# Two Helices on a Sugar Transporter: Reading a Designed Interface

The surface this binder covers has a greasy centre and a charged rim. Isoleucines and a leucine form the middle, acidic side chains line one side, and lysines are scattered around the edge. It belongs to the PTS glucose/sucrose transporter subunit IIB from Faecalibacillus faecis, part of a bacterial system that phosphorylates sugars as it imports them. The binder is a 78-residue minibinder that lays two helices across this surface.

Everything here is computed, not measured: both the structures and the verdicts on binding come from a model's view of the interface.

Target sequence: MLILRYDLMTPGREKIQPKEEKTKAFTYDDMSIELLDALGGKTNVLCVDHCITRLRVEVKNISIIDKQALSNMNFSHIVETSGHEIQIIIGTEVQFIAEILNEILM

Starting binder sequence: SELMREIREEIESYFRMRRFMQRSMKRFMKYFNDLIKEGKLSKKEQREMRREYRRMQRRHARVMRRMMRRIMRLMAQA

Here is the predicted structure of the unmutated complex.
């Protein structure tokens, strides 16, 4: 990428990298907010944990989850593993999403 | 009694979400202002970050409206 190569050779361009990384973190905030709402909020979400790329959510009632909203979030894969659990493949950033969800739920 | 518990929990969830959103927006503005103070943003980049802030506000408002509608629906059942 041209900007990245130029940045490595120009000291002032290093400023762009910290900005991009921090802006990405706020994207996780917004994704987590929308995801929790689609899952039915705190009253429906009992437990959240994760694996390397997969979010695992225990819910009170799977039937009230807004599946249209989840599909609109462009996750690569969503699996309803039982009437009380949903798994969402998010990617390597899943740990940040799980942490934020638990912060909101607590 | 169970319905009233659900209503109270949804209301609590509403305010917890609002507080998280407020903290997130506050952190964004602090980061943005720090970058400006340090001279690390072009005019174009400043415009881009202001647009992102407005997008965040709009998304937050949509979620808060949906949560309020859920509370209102539960209250209508009481």

In the starting model, the binder's Met17 and Phe20, on helix 1, cover the target's Ile33 and Ile104. Binder arginines on both helices pair with acidic target residues, including Asp29, Asp30, Asp37 and Glu103. This design is the first reference; a variant replaces it only if it is predicted to bind better.

## Along helix 1: positions 20, 28 and 13

Does predicted binding rise with methionine in place of the binder's Phe20? The phenylalanine sits mid-helix, packed against the target's Asp29, Ile33, Ile100, Glu103 and Ile104. No, it falls sharply, and the reference stays. The model no longer settles on a trustworthy arrangement, so there are no new contacts to compare. Methionine is also greasy, so lost hydrophobicity alone is an unlikely explanation; shape may matter here.

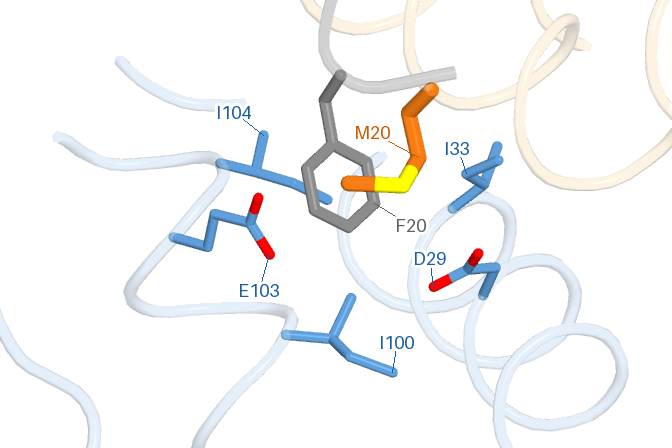
Methionine in place of the binder's Phe20, with the target's Asp29, Ile33, Ile100, Glu103 and Ile104; the old side chain is gray, the new one orange and the target's residues blue. Only one of the repeated predictions is pictured each time, with dashes for its possible hydrogen bonds; only those that persist from model to model count as bonds in the text.

True or false: valine in place of the binder's Phe28 changes predicted binding very little. Phe28 lies further along helix 1, against the target's Phe26. True, so the reference stays. Valine makes no lasting contact with the target, and the binder shifts. Glu45 loses its salt bridge with the target's Lys19, but Glu52 also escapes an unfavorable closeness to Asp30. These losses and reliefs may roughly cancel.

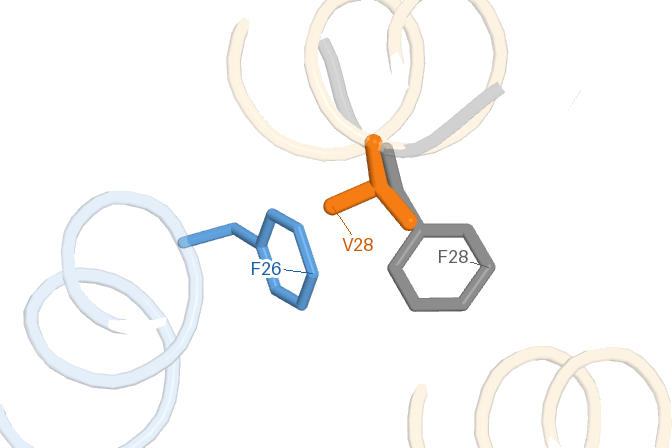
Valine in place of the binder's Phe28, with the old binder laid onto the new pose and the target's Phe26 shown.

True or false: phenylalanine in place of the binder's Ser13, together with tyrosine in place of Phe28, would favor binding. Ser13 only grazes the target's Lys42, while Phe28 packs on Phe26. True, by the model's estimate, and this variant becomes the reference. Phe13 now covers the target's Leu36, Gly41, Lys42 and Ile104, and Tyr28 keeps the contact with Phe26. The added greasy surface at position 13 is a plausible source of the gain, though the two changes are not separated.

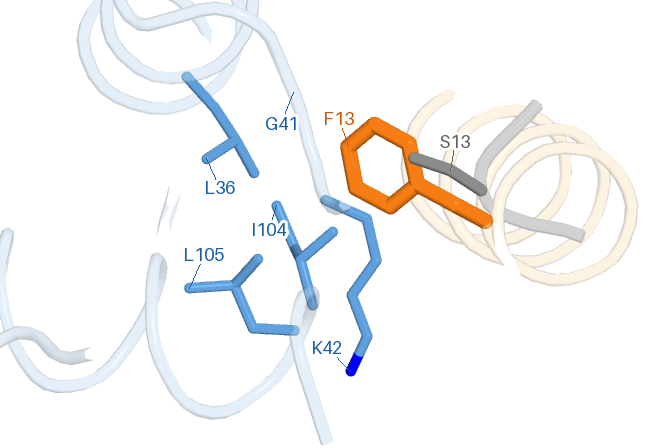
Phenylalanine in place of the binder's Ser13, with the target's Leu36, Gly41, Lys42, Ile104 and Leu105.

## Across both helices: the acidic side and Thr43

Is the variant with glutamine in place of the binder's Phe13 and glutamate in place of its Arg59 a weaker or stronger partner? Phe13 has the contacts just described; Arg59, on helix 2, forms salt bridges with the target's Asp30 and Glu34. Much weaker, it is predicted, and the reference stays. The model offers no dependable arrangement. Glutamate would put negative charge beside negative charge, and glutamine is a poor match for a greasy patch, but the pair cannot be split.

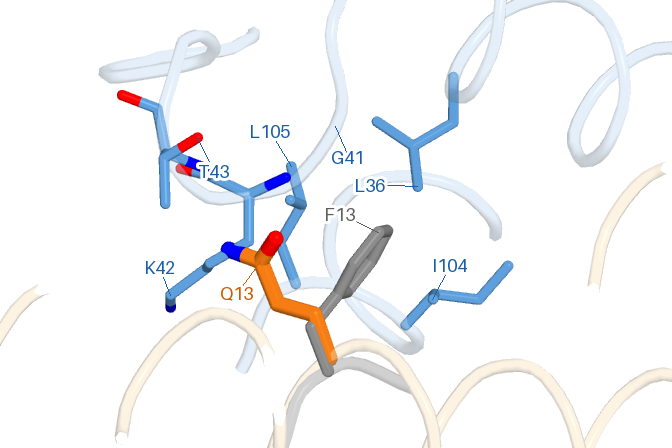
Glutamine in place of the binder's Phe13, laid onto the earlier design's pose, with the target's Leu36, Gly41, Lys42, Thr43, Ile104 and Leu105.

Does predicted binding rise with arginine in place of the binder's Ser24 and phenylalanine in place of its Tyr28? Ser24 hydrogen-bonds to the target's Asp29 and packs against it; Tyr28 packs on Phe26. No, it drops steeply, and the reference is kept. Again no reliable arrangement emerges. Arginine's charge should suit nearby aspartates, so its bulk is the likelier difficulty, although the second change clouds the reading.

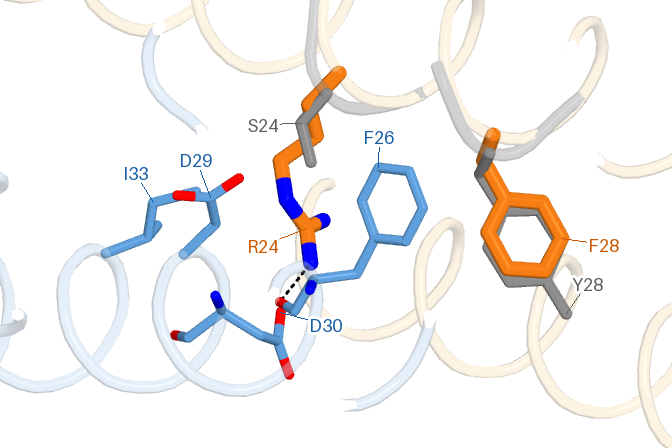
Arginine in place of the binder's Ser24 and phenylalanine in place of its Tyr28, with the target's Phe26, Asp29, Asp30 and Ile33.

True or false: lysine in place of the binder's His60 makes little difference to predicted binding. This helix 2 histidine hydrogen-bonds to the target's Asp30 and packs on Ile33. False; binding deteriorates, and the reference holds. Lysine keeps neither contact, although the binder's Arg62 gains a salt bridge with Glu34. Losing the aromatic ring beside Ile33 probably costs more than that new pairing returns.

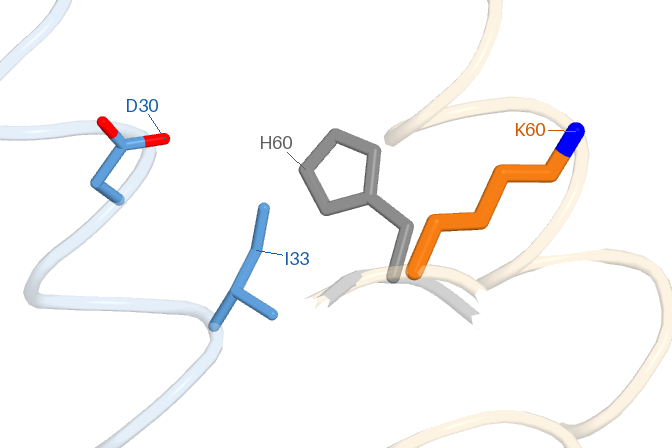
Lysine in place of the binder's His60, with the target's Asp30 and Ile33.

True or false: alanine in place of the binder's Glu10, with arginine in place of its Lys26, would favor binding. Glu10 packs on the target's Thr43, while Lys26 has no lasting contact. False; the model disfavors it, and the reference remains. Ala10 hardly reaches Thr43, and Arg26 finds no partner. Salt bridges from the binder's Glu6 to Lys60 and from its Arg59 to Glu34 also disappear. The shorter side chain at position 10 may contribute, but the changes came together.

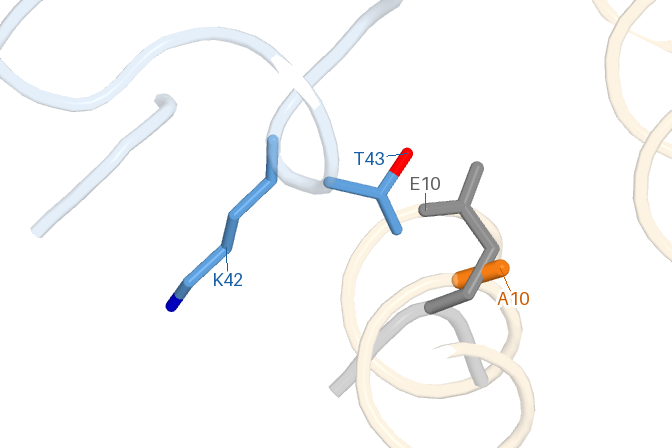
Alanine in place of the binder's Glu10, with the target's Lys42 and Thr43.

## The Met106 end and the middle of helix 2

Is the variant with tyrosine in place of the binder's Arg16 a weaker or stronger partner? Arg16 packs on the target's Met106. Weaker, according to the prediction, so the reference stands. Tyr16 packs on Ile104 instead, and the binder shifts. Its neighbors pay: Phe13 loses Gly41, Met17 loses Leu36 and Phe20 loses Ile100. The bulky ring probably fits only by disturbing the surrounding packing.

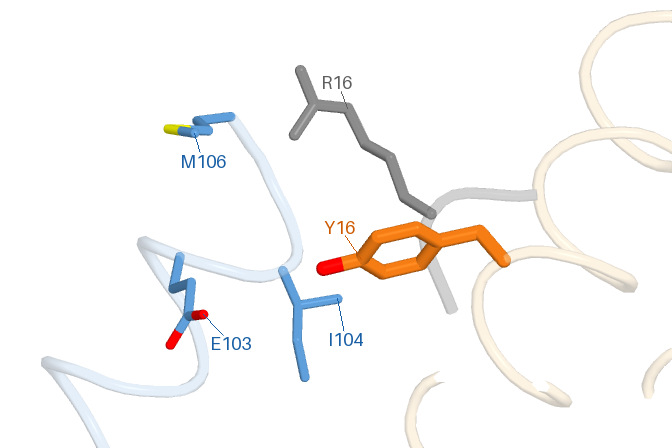
Tyrosine in place of the binder's Arg16, with the target's Glu103, Ile104 and Met106.

Does phenylalanine in place of the binder's Met56 raise predicted binding? Met56, on helix 2, makes only marginal contact with the target's Asp30. No, it falls sharply, and the reference is unchanged. The model finds no convincing arrangement. So slight a contact doesn't explain so large a fall; the stiffer, bulkier ring may be hard to accommodate.

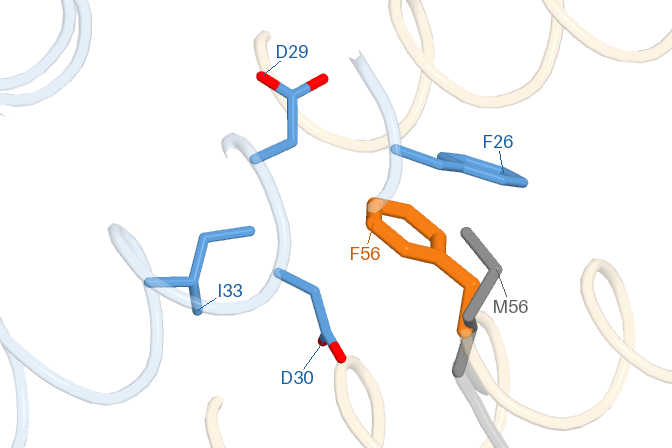
Phenylalanine in place of the binder's Met56, with the target's Phe26, Asp29, Asp30 and Ile33.

## The centre of helix 1

True or false: leucine in place of the binder's Glu2, with alanine in place of its Ser24, leaves predicted binding much as it was. Glu2 has no lasting contact; Ser24 hydrogen-bonds to the target's Asp29 and packs on it. False; binding falls a long way, and the reference is retained. Ala24 still packs on Asp29 but cannot make a side-chain hydrogen bond. Met56 gains packing on Asp30, while Arg59 loses its salt bridge with Glu34. The missing hydroxyl is a reasonable suspect, not an isolated cause.

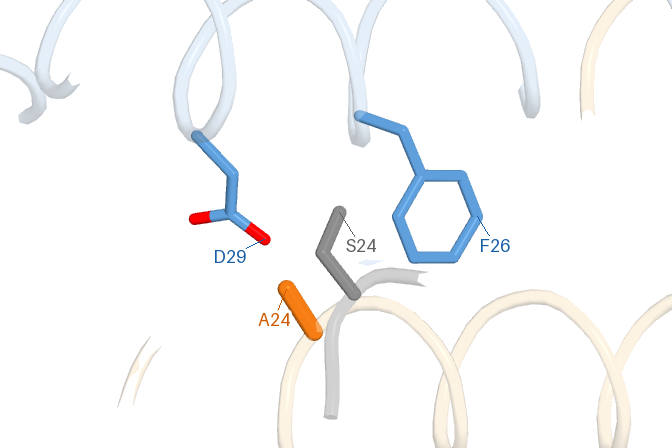
Alanine in place of the binder's Ser24, with the target's Phe26 and Asp29.

True or false: lysine in place of the binder's Phe20 would favor binding. In this reference, Phe20 packs on the target's Asp29, Ile33, Ile100 and Ile104. False; it is predicted to disfavor binding strongly, so Phe20 stays. No credible arrangement results. A positive charge is probably unwelcome among three isoleucines, even with an aspartate nearby.

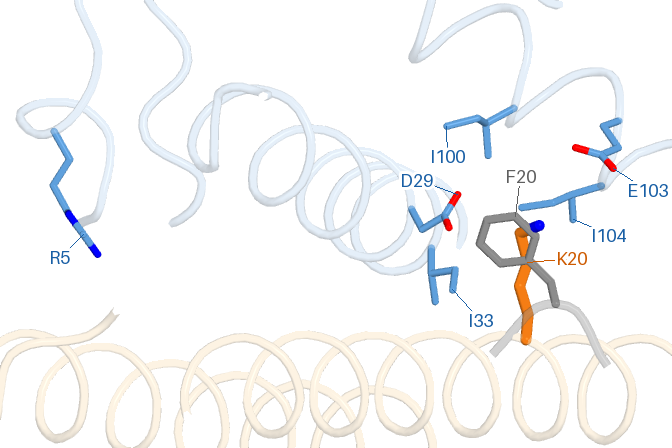
Lysine in place of the binder's Phe20, with the target's Arg5, Asp29, Ile33, Ile100, Glu103 and Ile104.

Is the variant with leucine in place of that same Phe20 a weaker or stronger partner? The starting contacts are the four just named. Far stronger, the model suggests, and this variant becomes the reference. Leu20 touches the same four residues, but the binder shifts. Glu9 now packs on the target's Lys42, Arg23 pairs with Asp29, and Ser24 bonds to the backbone of Phe26 instead of to Asp29; Tyr31 loses its contacts with Lys19. A smaller greasy side chain may let the helix settle better, though the contacts don't fully account for so large a gain.

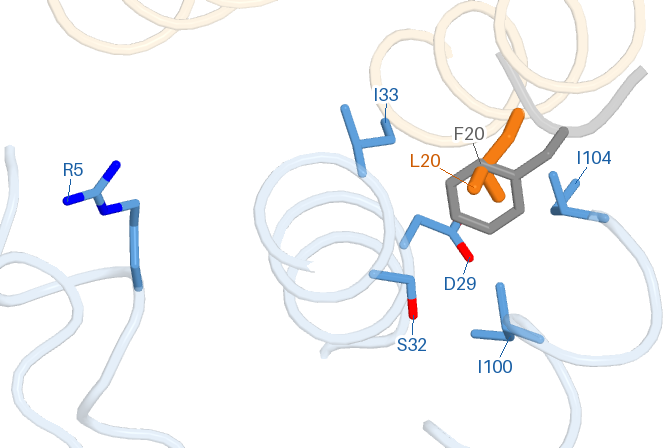
Leucine in place of the binder's Phe20, with the target's Arg5, Asp29, Ser32, Ile33, Ile100 and Ile104.

Does predicted binding rise with isoleucine in place of the binder's Ser24? Here Ser24 hydrogen-bonds to the target's Asp30 and to the backbone of Phe26, and packs on Asp29. No, it falls sharply, and the reference holds. Ile24 keeps only the packing. The binder shifts, gaining a salt bridge from Glu45 to Lys19 but losing Glu9's contact with Lys42, Phe13's with Gly41 and Arg16's with Ile104. Isoleucine's side chain cannot hydrogen-bond, which probably contributes.

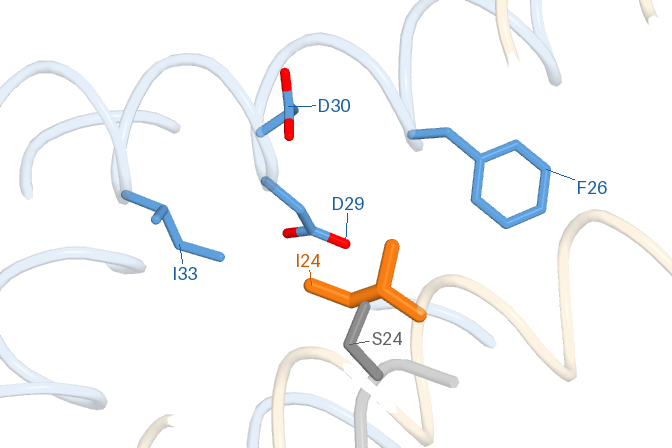
Isoleucine in place of the binder's Ser24, with the target's Phe26, Asp29, Asp30 and Ile33.

True or false: phenylalanine in place of the binder's Leu20, with alanine in place of its Glu38, alters predicted binding very little. Leu20 packs on Asp29 and the three isoleucines; Glu38 forms a salt bridge with the target's Lys22. False; binding deteriorates greatly, and the reference stays. Phe20 regains contact with Glu103, Arg23 switches its salt bridge from Asp29 to Glu103, and Ala38 touches nothing. The larger ring may undo the better fit, but the lost salt bridge at position 38 is tangled up with it.

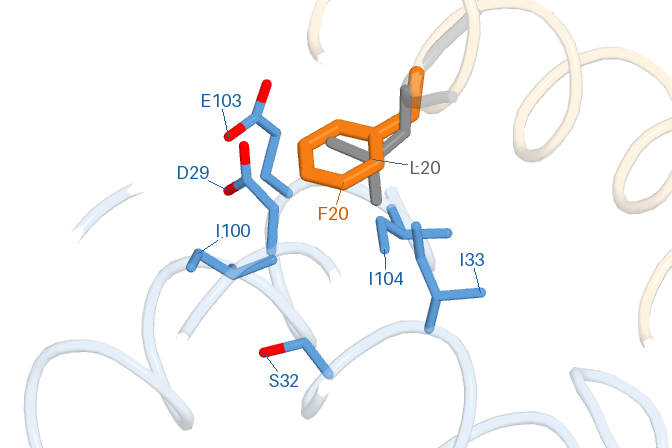
Phenylalanine in place of the binder's Leu20, with the target's Asp29, Ser32, Ile33, Ile100, Glu103 and Ile104.

## From the lysine rim back to the greasy core

True or false: asparagine in place of the binder's Glu38, with tyrosine in place of its His60, would favor binding. Glu38 pairs with the target's Lys22; His60 hydrogen-bonds to Asp30 and packs on Ile33. False; predicted binding is essentially unaffected, and the reference remains. Asn38 loses the salt bridge, but Tyr60 preserves both histidine contacts. Both side chains are aromatic and can hydrogen-bond, which may explain why the swap is tolerated.

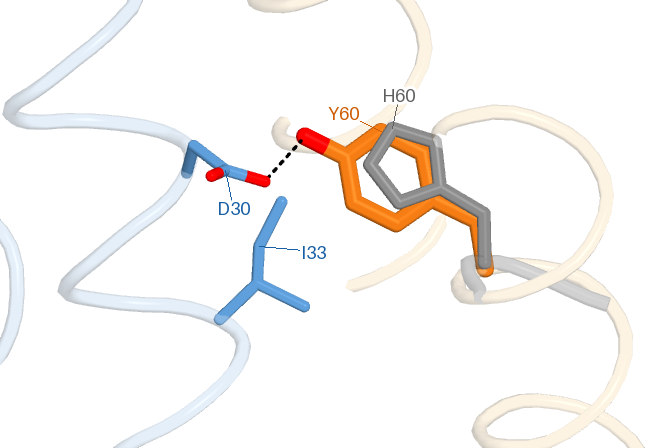
Tyrosine in place of the binder's His60, with the target's Asp30 and Ile33.

Is the variant with aspartate in place of the binder's Phe13 and methionine in place of its Phe32 a weaker or stronger partner? Phe13 packs on the target's Leu36, Gly41, Lys42 and Ile104; Phe32 has no lasting contact. Much weaker, it is predicted, and the reference stands. The model gives no arrangement worth trusting. A charged side chain suits Leu36 and Ile104 poorly, which may matter more than any attraction to Lys42, but the changes are not separated.

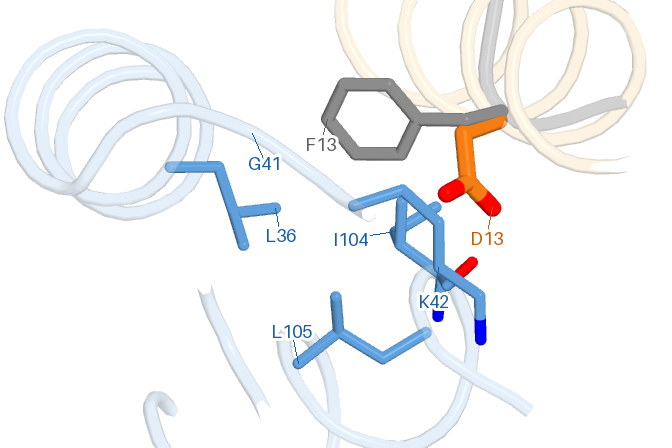
Aspartate in place of the binder's Phe13, laid onto the earlier design's pose, with the target's Leu36, Gly41, Lys42, Ile104 and Leu105.

Does arginine in place of the binder's Leu20 raise predicted binding? The leucine still packs on the target's Asp29, Ile33, Ile100 and Ile104. No, it falls sharply, and the reference is unchanged. No dependable arrangement appears. A long, charged side chain is probably a poor match for this greasy spot.

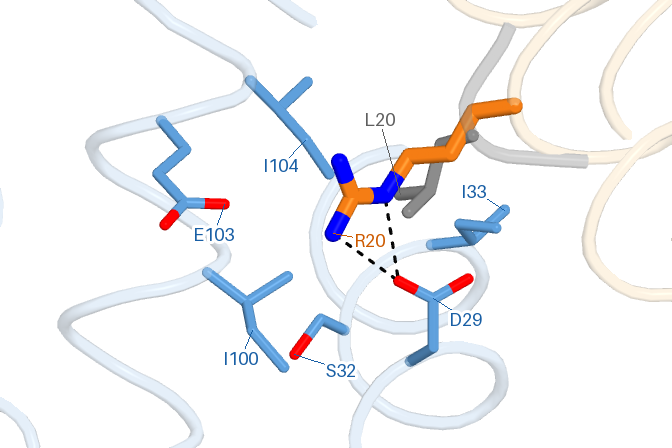
Arginine in place of the binder's Leu20, with the target's Asp29, Ser32, Ile33, Ile100, Glu103 and Ile104.

## The best design

The overall best is the variant with Leu20, which also carries Phe13 and Tyr28. It is predicted to bind far better than the starting design.

Final binder sequence: SELMREIREEIEFYFRMRRLMQRSMKRYMKYFNDLIKEGKLSKKEQREMRREYRRMQRRHARVMRRMMRRIMRLMAQA

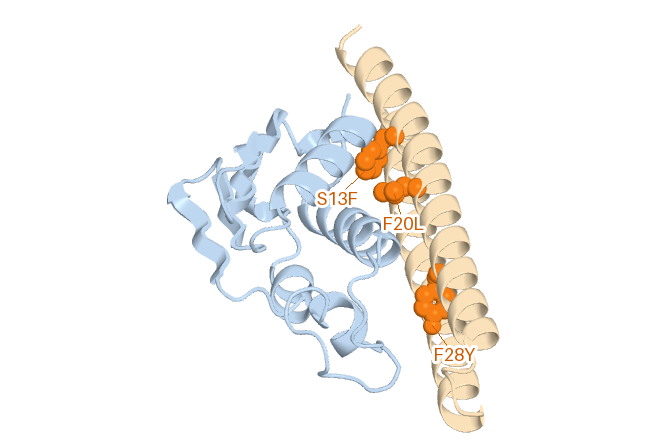
The whole final complex, with the target in pale blue, the binder in pale orange, and the side chains that differ from the start as orange spheres.

## What this target wants from a binder

The predictions favor a greasy core on helix 1. Position 20 faces the target's Ile33, Ile100 and Ile104 and does best with leucine. Methionine, lysine and arginine each bring a large predicted drop, and returning to phenylalanine does too, though alongside another change. Position 13 appears to want phenylalanine over Leu36 and Ile104; its arrival and both polar replacements came in pairs, so that lesson is less certain.

Beside the core, position 24 favors serine, small and able to hydrogen-bond near Asp29 and Asp30. Isoleucine alone fails there in the model, and arginine and alanine fare badly in paired variants. On helix 2, position 60 favors an aromatic side chain that can also hydrogen-bond: histidine, or apparently tyrosine, but not lysine. Arg59 suits the acidic Asp30 and Glu34, and glutamate there looks risky, though it was tried only in a pair.

Arg16 is preferred to tyrosine near Ile104 and Met106, and Met56 to phenylalanine, even though Met56 contacts little. Position 28 seems more forgiving: valine in place of phenylalanine costs little in the starting design. The salt bridge from Glu38 to Lys22 may also be expendable, since losing it alongside the change to Tyr60 leaves the prediction flat.

Above all, the predictions advise against charge in the isoleucine core, bulk where a small polar side chain fits, and judging a change by its contacts alone: phenylalanine and leucine at position 20 touch the same residues, yet their predicted binding is far apart.